# Nanobody design against the molybdopterin synthase sulfur carrier subunit

The target was the sulfur carrier subunit of molybdopterin synthase, a small protein involved in making the molybdenum cofactor.

Target sequence: MTTIRVVLPAPLRTMVGLEREVDVTVQGEVTQRAVLDVLEREYPALLGTIRGRADGRRRAFIRFFACEEDLSHEDPDAPLPEAVVAGREPYIVLGAMAGG

Starting nanobody: QVQLVESGGGLVQAGDSLRVSCAGSGFTFSTAELGWFRQAPGKEREFVASIDDRGSTSYADSVRGRFTISRDNAESMMYLQMNSLKPEDTAVYYCAAVDYRGWRDNGYEPPDYWGQGTQVTVSS

Modelled complex:
Amino acid sequence: MTTIRVVLPAPLRTMVGLEREVDVTVQGEVTQRAVLDVLEREYPALLGTIRGRADGRRRAFIRFFACEEDLSHEDPDAPLPEAVVAGREPYIVLGAMAGG
Amino acid sequence: QVQLVESGGGLVQAGDSLRVSCAGSGFTFSTAELGWFRQAPGKEREFVASIDDRGSTSYADSVRGRFTISRDNAESMMYLQMNSLKPEDTAVYYCAAVDYRGWRDNGYEPPDYWGQGTQVTVSS
């Protein structure tokens, strides 16, 4: 079991009543997909806000960052950087206020 | 200062095609995610299409297969090709851009920018 620090954009935090960072516990290999799957399971109100409900694809104007790198175009099943797995760096979900 | 300026709107008949354009300045166009939104009278602004910095696109279900978004980073232009237009496509079309390079200096909130809109009217 691995605890991952996740940063959410303000609108999503407000939607589910969370602080800037939330801890997500992943069993098995730590990947972007695994982190997001747990996050959406624990906070169902987030379903469809980060990834499309039907296709699982990253939604428009959402980006994923870690360790100063944009991971949005990386294989979602590749292991996350060691610094993220160790809890030294967060996995960051960025989102713009599209539609404002 | 940042500017997004739409052009190319107009009045067309159902079934026609129309291309609207967006010129961007005052930000790093090539690294921004760009999009089109639209607002019909009495309705909320809705997402139409997006294109990210790597060319990956997304479309609202109501326009998929009929509309095509593209970008020309050398000219700092974004386009929306609208084919098979329907009266329900009538709206003011807005271009939008998100500058992800600014997120660190803005508390994980990348700045976003909007144009003033261009009217597209589709008569039956």

The site combined a hydrophobic strand surface (target V7, F65, I92 and L94) with loop residue F61, the charged R63, E68 and D70, and the tail around M97. Numbering is sequential along each chain, not an antibody scheme. Residues belong to the binder unless introduced as the target's.

All structures and effects on binding were computed from a model of the interface, not measured. Each trial was compared with the parent sequence, the best design up to that point.

## Trial 1

E33K, D52Q, Y108V and E109V were combined. E33 and D52 had formed salt bridges with target R63 and R58, respectively. Y108 had covered target V7, R20, I92 and L94, and E109 had hydrogen-bonded to the backbone of target A10.

The predicted consequence for complex formation was a large loss. The variant could not be placed reliably, perhaps because it gave up both charge pairing and aromatic coverage.

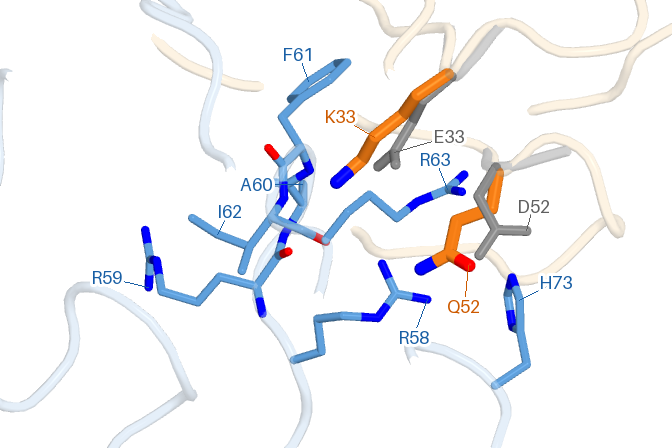
E33K and D52Q, overlaid on the parent pose near target R58, F61 and R63, with old side chains gray, new ones orange and target residues blue. Dashes in these pictures mark polar contacts in a single prediction; the description keeps to bonds found in a majority of the models.

## Trial 2

The replacements were D52S, T57V and Y100E. D52 had paired with target R58, and T57 had grazed target R57. Y100 had rested against target F61 and R63, hydrogen-bonding to the F61 backbone.

The bottom line was much poorer predicted binding, with no dependable pose. Exchanging an interface ring for a carboxylate was a plausible cause, though untested alone.

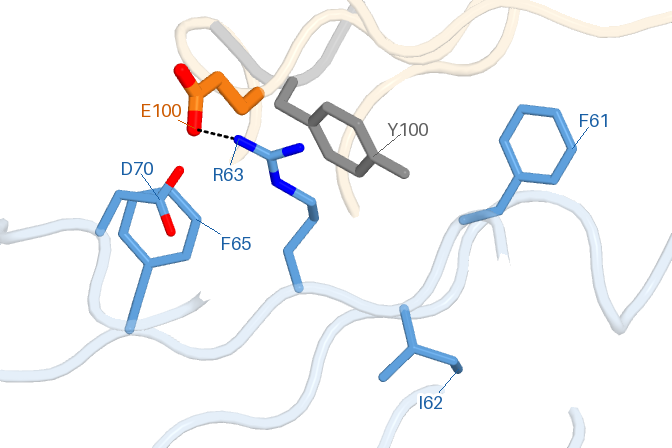
Y100E beside target F61, R63 and F65.

## Trial 3

E33W was tried alone, replacing the CDR1 glutamate that touched target F61, bonded to its backbone and paired with target R63.

The model expected binding to fall sharply. W33 lay against target R58, F61 and R63 without those polar bonds. D52 lost its salt bridge and Y100 its packing against target F61, although E109 gained a bridge to target R13. In this background, the indole apparently disturbed its neighbours.

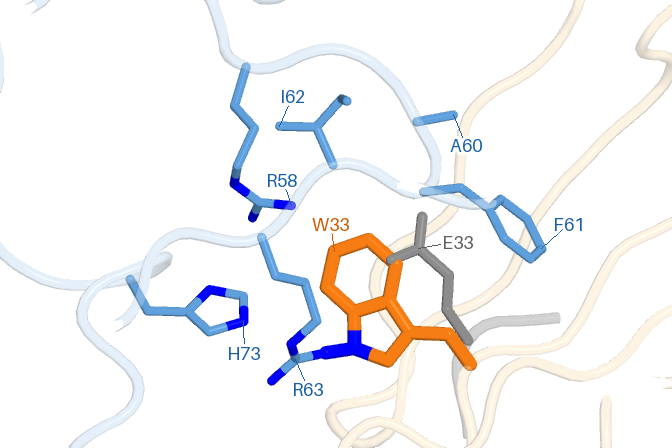
E33W among target R58, F61 and R63.

## Trial 4

D53E lengthened a CDR2 side chain that formed a salt bridge with target R63.

Tighter binding was computed. E53 kept the bridge and added a hydrogen bond to target H73. The extra reach probably outweighed its approach to the like-charged target D70. D53E was carried forward.

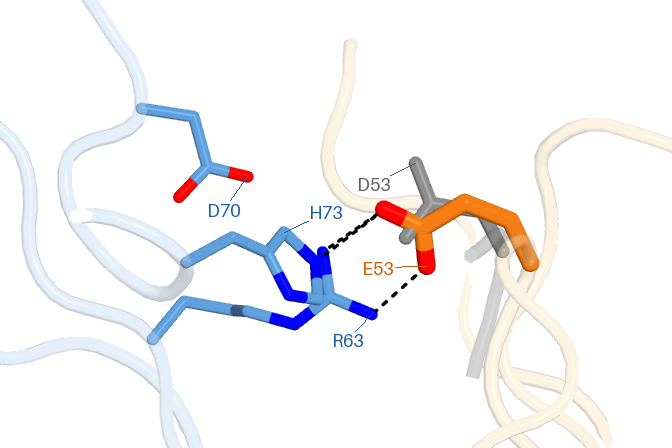
D53E with target R63, D70 and H73.

## Trial 5

This trial combined E33Y, Y100K, R104N and E109K. E33 and Y100 had both engaged target F61 and R63, R104 had paired with target E68, and E109 had skimmed target A10.

Predicted affinity trailed far behind that of the parent sequence, and no trustworthy pose emerged. Removing salt bridges while putting a lysine near target R63 may have spoiled the charge match.

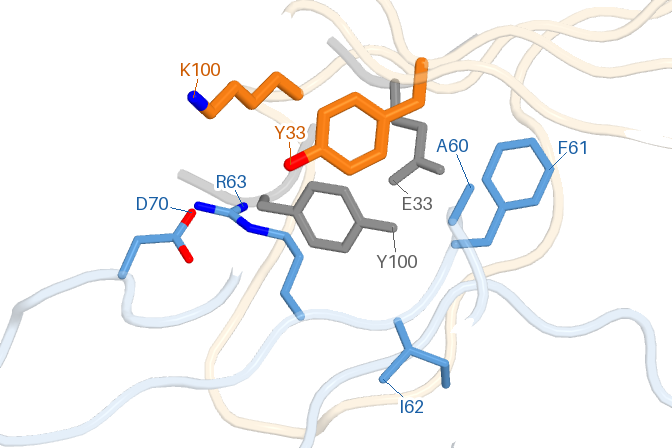
E33Y and Y100K near target F61 and R63.

## Trial 6

S50E, E53Y and R104Y came together. S50 had touched target F61, E53 had bonded to target R63 and H73, and R104 had paired with target E68.

These seemed to leave modelled affinity much lower. E50 formed salt bridges with target R58 and R63, but Y53 only grazed target D70 and Y104 found no lasting partner. E33 and Y100 also loosened their hold on target F61. The new charge pairs apparently could not repay those losses.

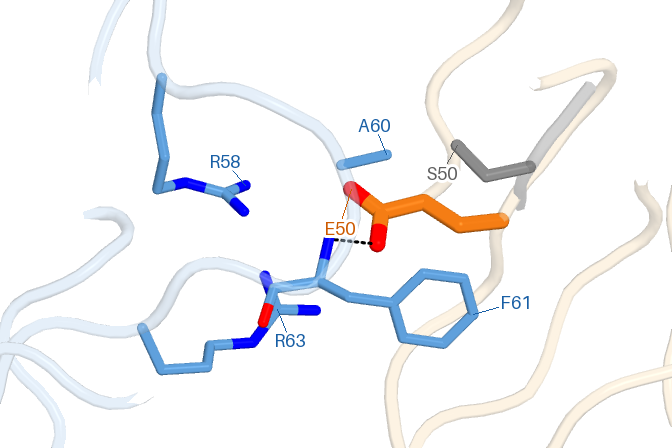
S50E with target R58, A60, F61 and R63.

## Trial 7

The replacements were R54N, G107L and E109D. R54 had leaned on target H73, the G107 backbone had hydrogen-bonded to target R20, and E109 had lightly touched target A10.

Complex formation was predicted to suffer. D109 bonded to the backbone of target A10, but N54 scarcely reached target H73 and L107 lost the glycine's bond. Leucine may have restricted a backbone shape that glycine allowed.

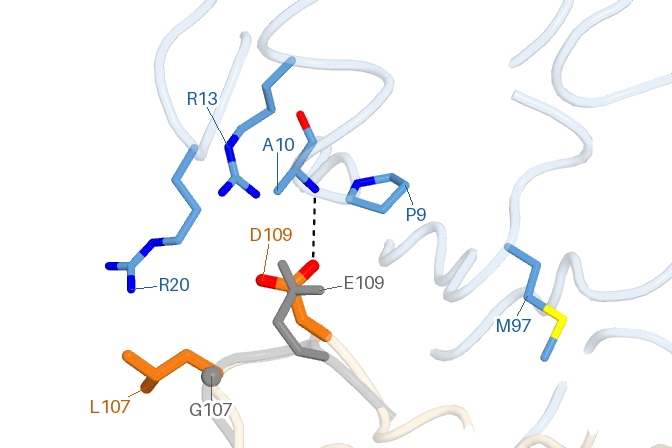
E109D and G107L near target A10 and R20.

## Trial 8

G35L, E53P and Y108Q were combined. G35 had just reached target F61, E53 had bonded to target R63 and H73, and Y108 had covered target V7, R20, I92 and L94.

Predicted binding came out much poorer, without a credible pose. Crowding at 35, the lost charge at 53 and the missing ring at 108 could each have contributed.

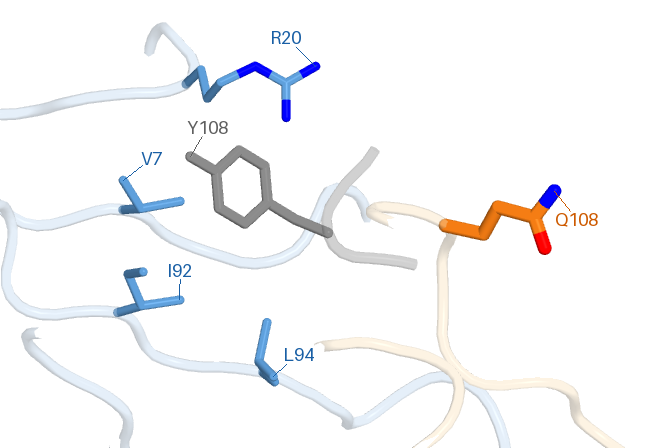
Y108Q, overlaid on the parent pose, with target V7, R20, I92 and L94.

## Trial 9

This trial made A32L, Y100F and W103Y. A32 had no regular target partner. Y100 had engaged target F61 and R63, and W103 had covered target F65, I92 and L94.

The model expected binding to rise. F100 gave up the hydrogen bond to the target F61 backbone but reached target L94, which Y108 released. Y103 retained target F65 and L94, while L32 stayed out of contact. The rings may have fitted the hydrophobic strands better, though no replacement was isolated here. All three were kept.

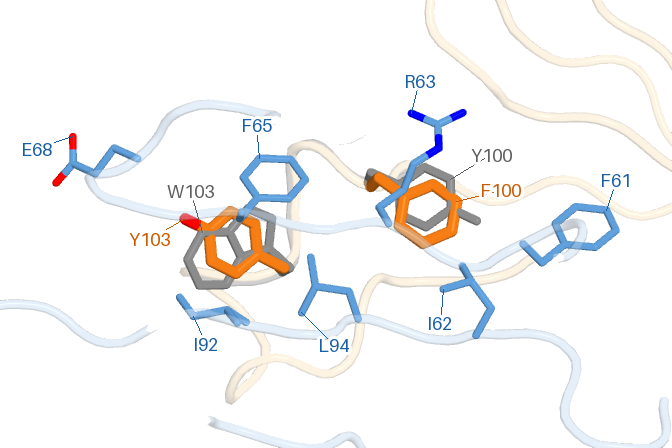
Y100F and W103Y against target F61, R63, F65 and L94.

## Trial 10

E33W was joined by G102I and D112Q. E33 had bonded to target F61 and R63, G102 had no consistent contact, and D112 had rested against target M97.

Far weaker binding was computed, and the pose was unresolved. Losing the polar bonds of E33 may again have mattered.

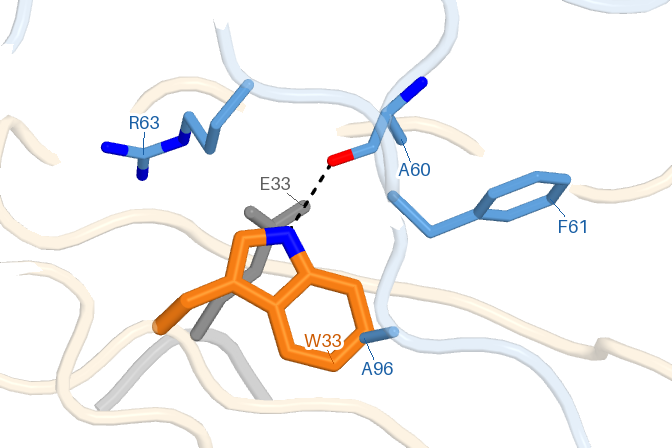
E33W near target A60, F61, R63 and A96.

## Trial 11

The replacements were E53D, R54Y, D105E and N106R. E53 had paired with target R63 and R54 had touched target H73, while D105 and N106 had no regular partners.

Predicted affinity roughly equalled that of the parent sequence, which was retained. D53 kept the salt bridge, Y54 still met target H73, and E105 and R106 remained unengaged. Preserving those roles probably explained the tolerance, and the advantage of glutamate at 53 was not evident in this combination.

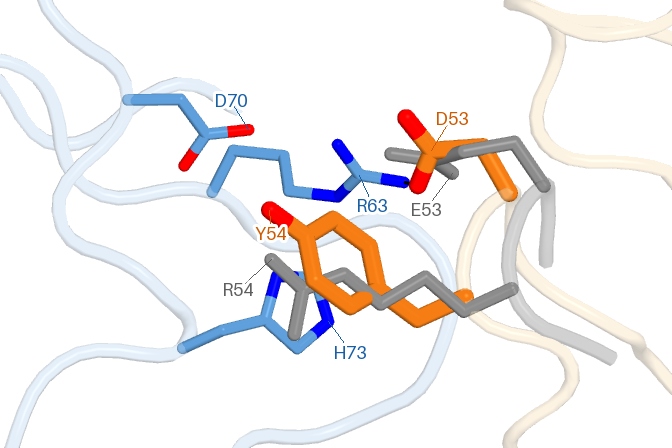
E53D and R54Y with target R63, D70 and H73.

## Trial 12

S50V, Y103V, E109L and P110F were tried together. S50 had touched target F61, Y103 target F65 and L94, and P110 target L94. E109 had brushed target A10.

Modelled affinity appeared lower. The binder shifted, with L109 spreading over target P9, P11 and G95 through M97, and F110 making backbone hydrogen bonds to target G95 and M97. However, V103 lost contact and F47 left target F61. New tail contacts seemed a poor exchange for aromatic packing.

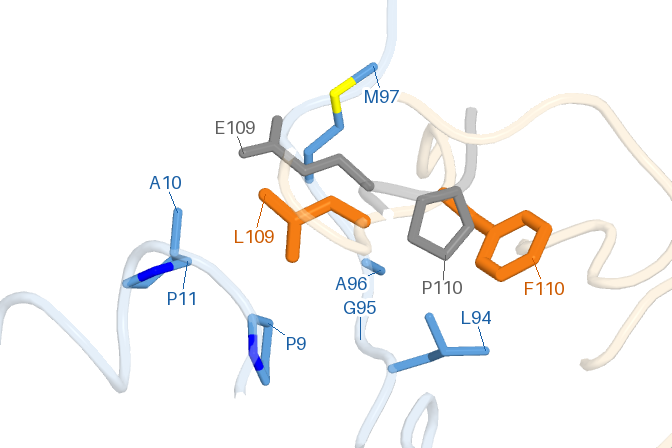
E109L and P110F near target P9, P11 and L94 through M97.

## Trial 13

This trial combined E33W, N106R and D112Q. E33 had bonded to target F61 and R63, N106 had been unengaged, and D112 had touched target M97.

The prediction for complex formation was a heavy loss. In a shifted pose, W33 only skimmed target R63, Q112 grazed target G95 and A96, and R106 found no partner. F37 and S50 left target F61, suggesting that the binder no longer seated that ring properly.

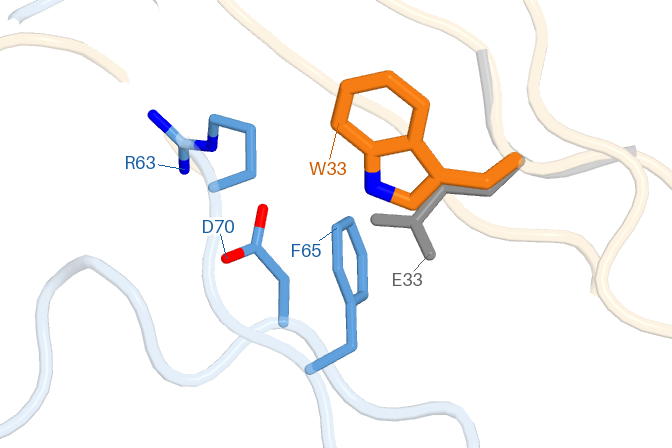
E33W, with the parent overlaid on the new pose, near target R63, F65 and D70.

## Trial 14

The replacements were E33Q, S58Y and A96P. E33 had bonded to target F61 and R63, S58 had brushed target A60, and binder A96 had touched target M97.

The verdict was much poorer predicted binding. Y58 gained contacts with target R58 and A60, but Q33 reduced the salt bridge to a hydrogen bond and P96 only grazed target F61. The lost charge, or proline strain at the base of CDR3, could have been responsible.

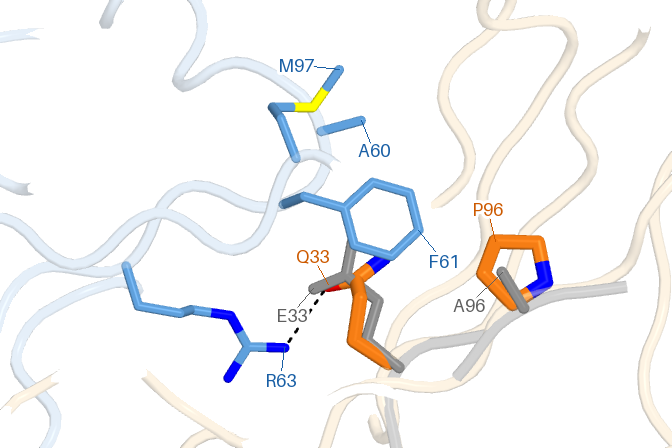
E33Q and A96P near target F61, R63 and M97.

## Trial 15

R54E, S58N and Y103L were combined. R54 had touched target H73, S58 had brushed target A60, and Y103 had covered target F65 and L94.

The model expected a steep fall in binding. E54 and N58 kept similar contacts, whereas L103 disengaged. As with valine earlier, an aliphatic side chain seemed unable to replace the ring, although the charge reversal at 54 may also have hurt.

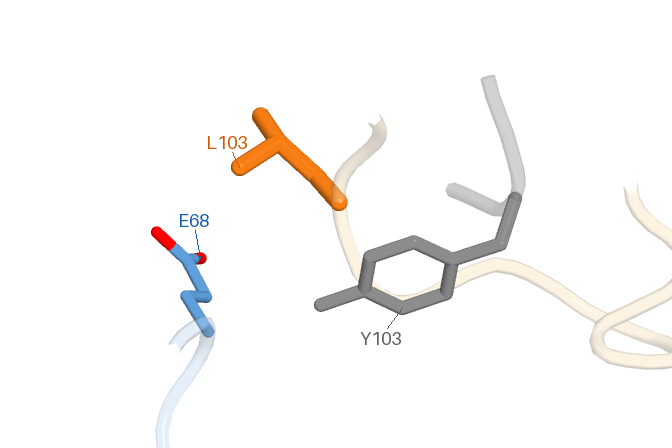
Y103L, with the parent overlaid on the new pose, near target E68.

## Trial 16

This trial made L34F, R54M and F100Y. L34 had grazed target F61, R54 had touched target H73, and F100 had lain against target F61, R63 and L94.

Computed binding was weaker. F34 and M54 changed little, while Y100 regained its hydrogen bond to the target F61 backbone and traded target L94 for F65. The contacts offered no clear explanation.

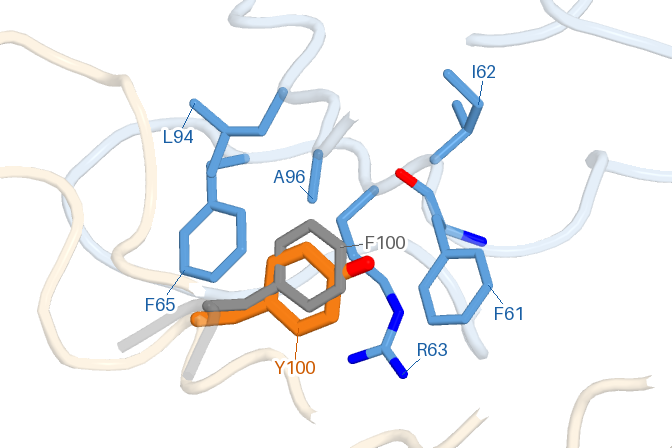
F100Y with target F61, R63, F65 and L94.

## Trial 17

E33W, G102I, P111L and D112Q came together. E33 had bonded to target F61 and R63, and D112 had touched target M97. G102 and P111 had no regular partners.

Predicted affinity exceeded that of the parent sequence, and all four were kept. W33 nestled against target A60, F61 and A96, hydrogen-bonding to the A60 backbone. Q112 bonded to the target M97 backbone, R54 to target H73, and R104 gained a salt bridge with target E89.

Only P111L separated this variant from trial 10, yet L111, like I102, made no lasting contact. Removing the proline may have let CDR3 adopt a shape that accommodated the other replacements.

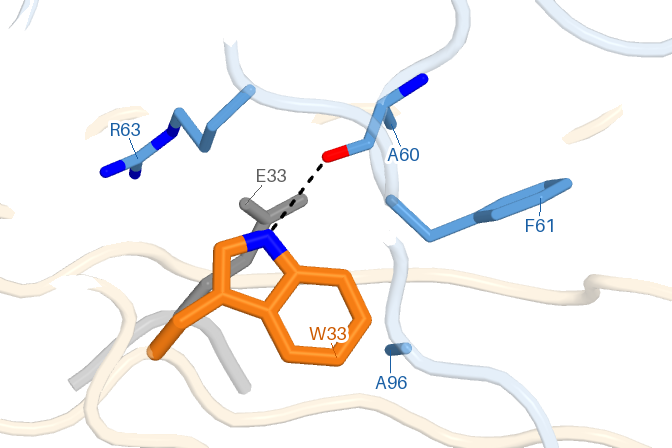
E33W with target A60, F61, R63 and A96.

## Trial 18

F100Y was tested alone. F100 had lain against target R63, F65, L94 and G95.

The added hydroxyl seemed to leave predicted affinity far lower. Y100 bonded to the target F61 backbone, but W33 lost target A96, R54 its hydrogen bond to target H73, and R104 its bridge to target E89. Satisfying the hydroxyl may have pulled the interface out of its better arrangement.

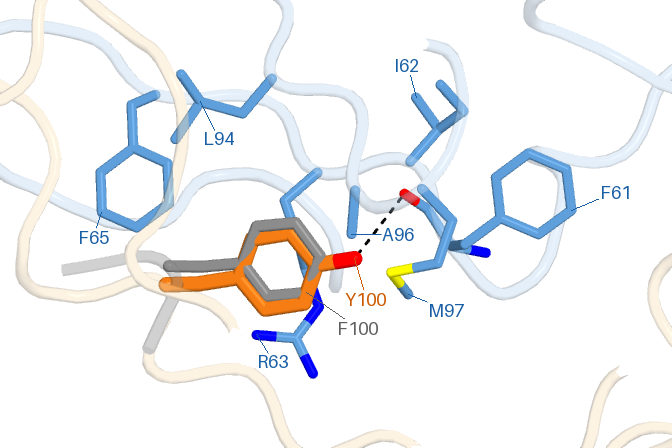
F100Y among target F61, R63, F65 and L94.

## What the predictions favor

The best design came from trial 17 and carried A32L, E33W, D53E, Y100F, G102I, W103Y, P111L and D112Q. It was predicted to bind far better than the starting nanobody, with a confidently modelled interface.

Final sequence: QVQLVESGGGLVQAGDSLRVSCAGSGFTFSTLWLGWFRQAPGKEREFVASIDERGSTSYADSVRGRFTISRDNAESMMYLQMNSLKPEDTAVYYCAAVDFRIYRDNGYEPLQYWGQGTQVTVSS

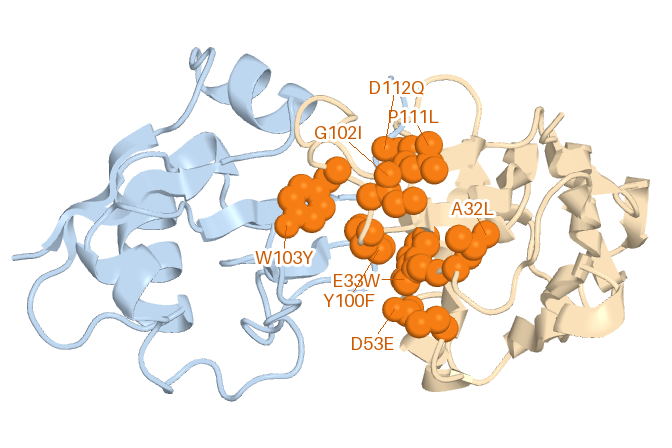
The final complex, with the target pale blue, the binder pale orange and side chains that differ from the start as orange spheres.

The predictions favored aromatic coverage of both hydrophobic areas. W33, F37 and F47 surrounded target F61, while F100, Y103 and Y108 shared the strand surface of target V7, F65, I92 and L94. Position 100 preferred phenylalanine to tyrosine, despite the latter's hydrogen bond.

Around this core, the models favored an acid at 53 for target R63 and arginine at 104 for target E68 and E89. E109 and Q112 bonded to the backbone of target A10 and M97, respectively, and W114 covered the target's tail.

The changes to avoid, judging from combined replacements, were a charge at 100 and loss of the ring at 103 or 108. Glutamate at 33 was also risky to replace: tryptophan was favored there only in the company of I102, L111 and Q112.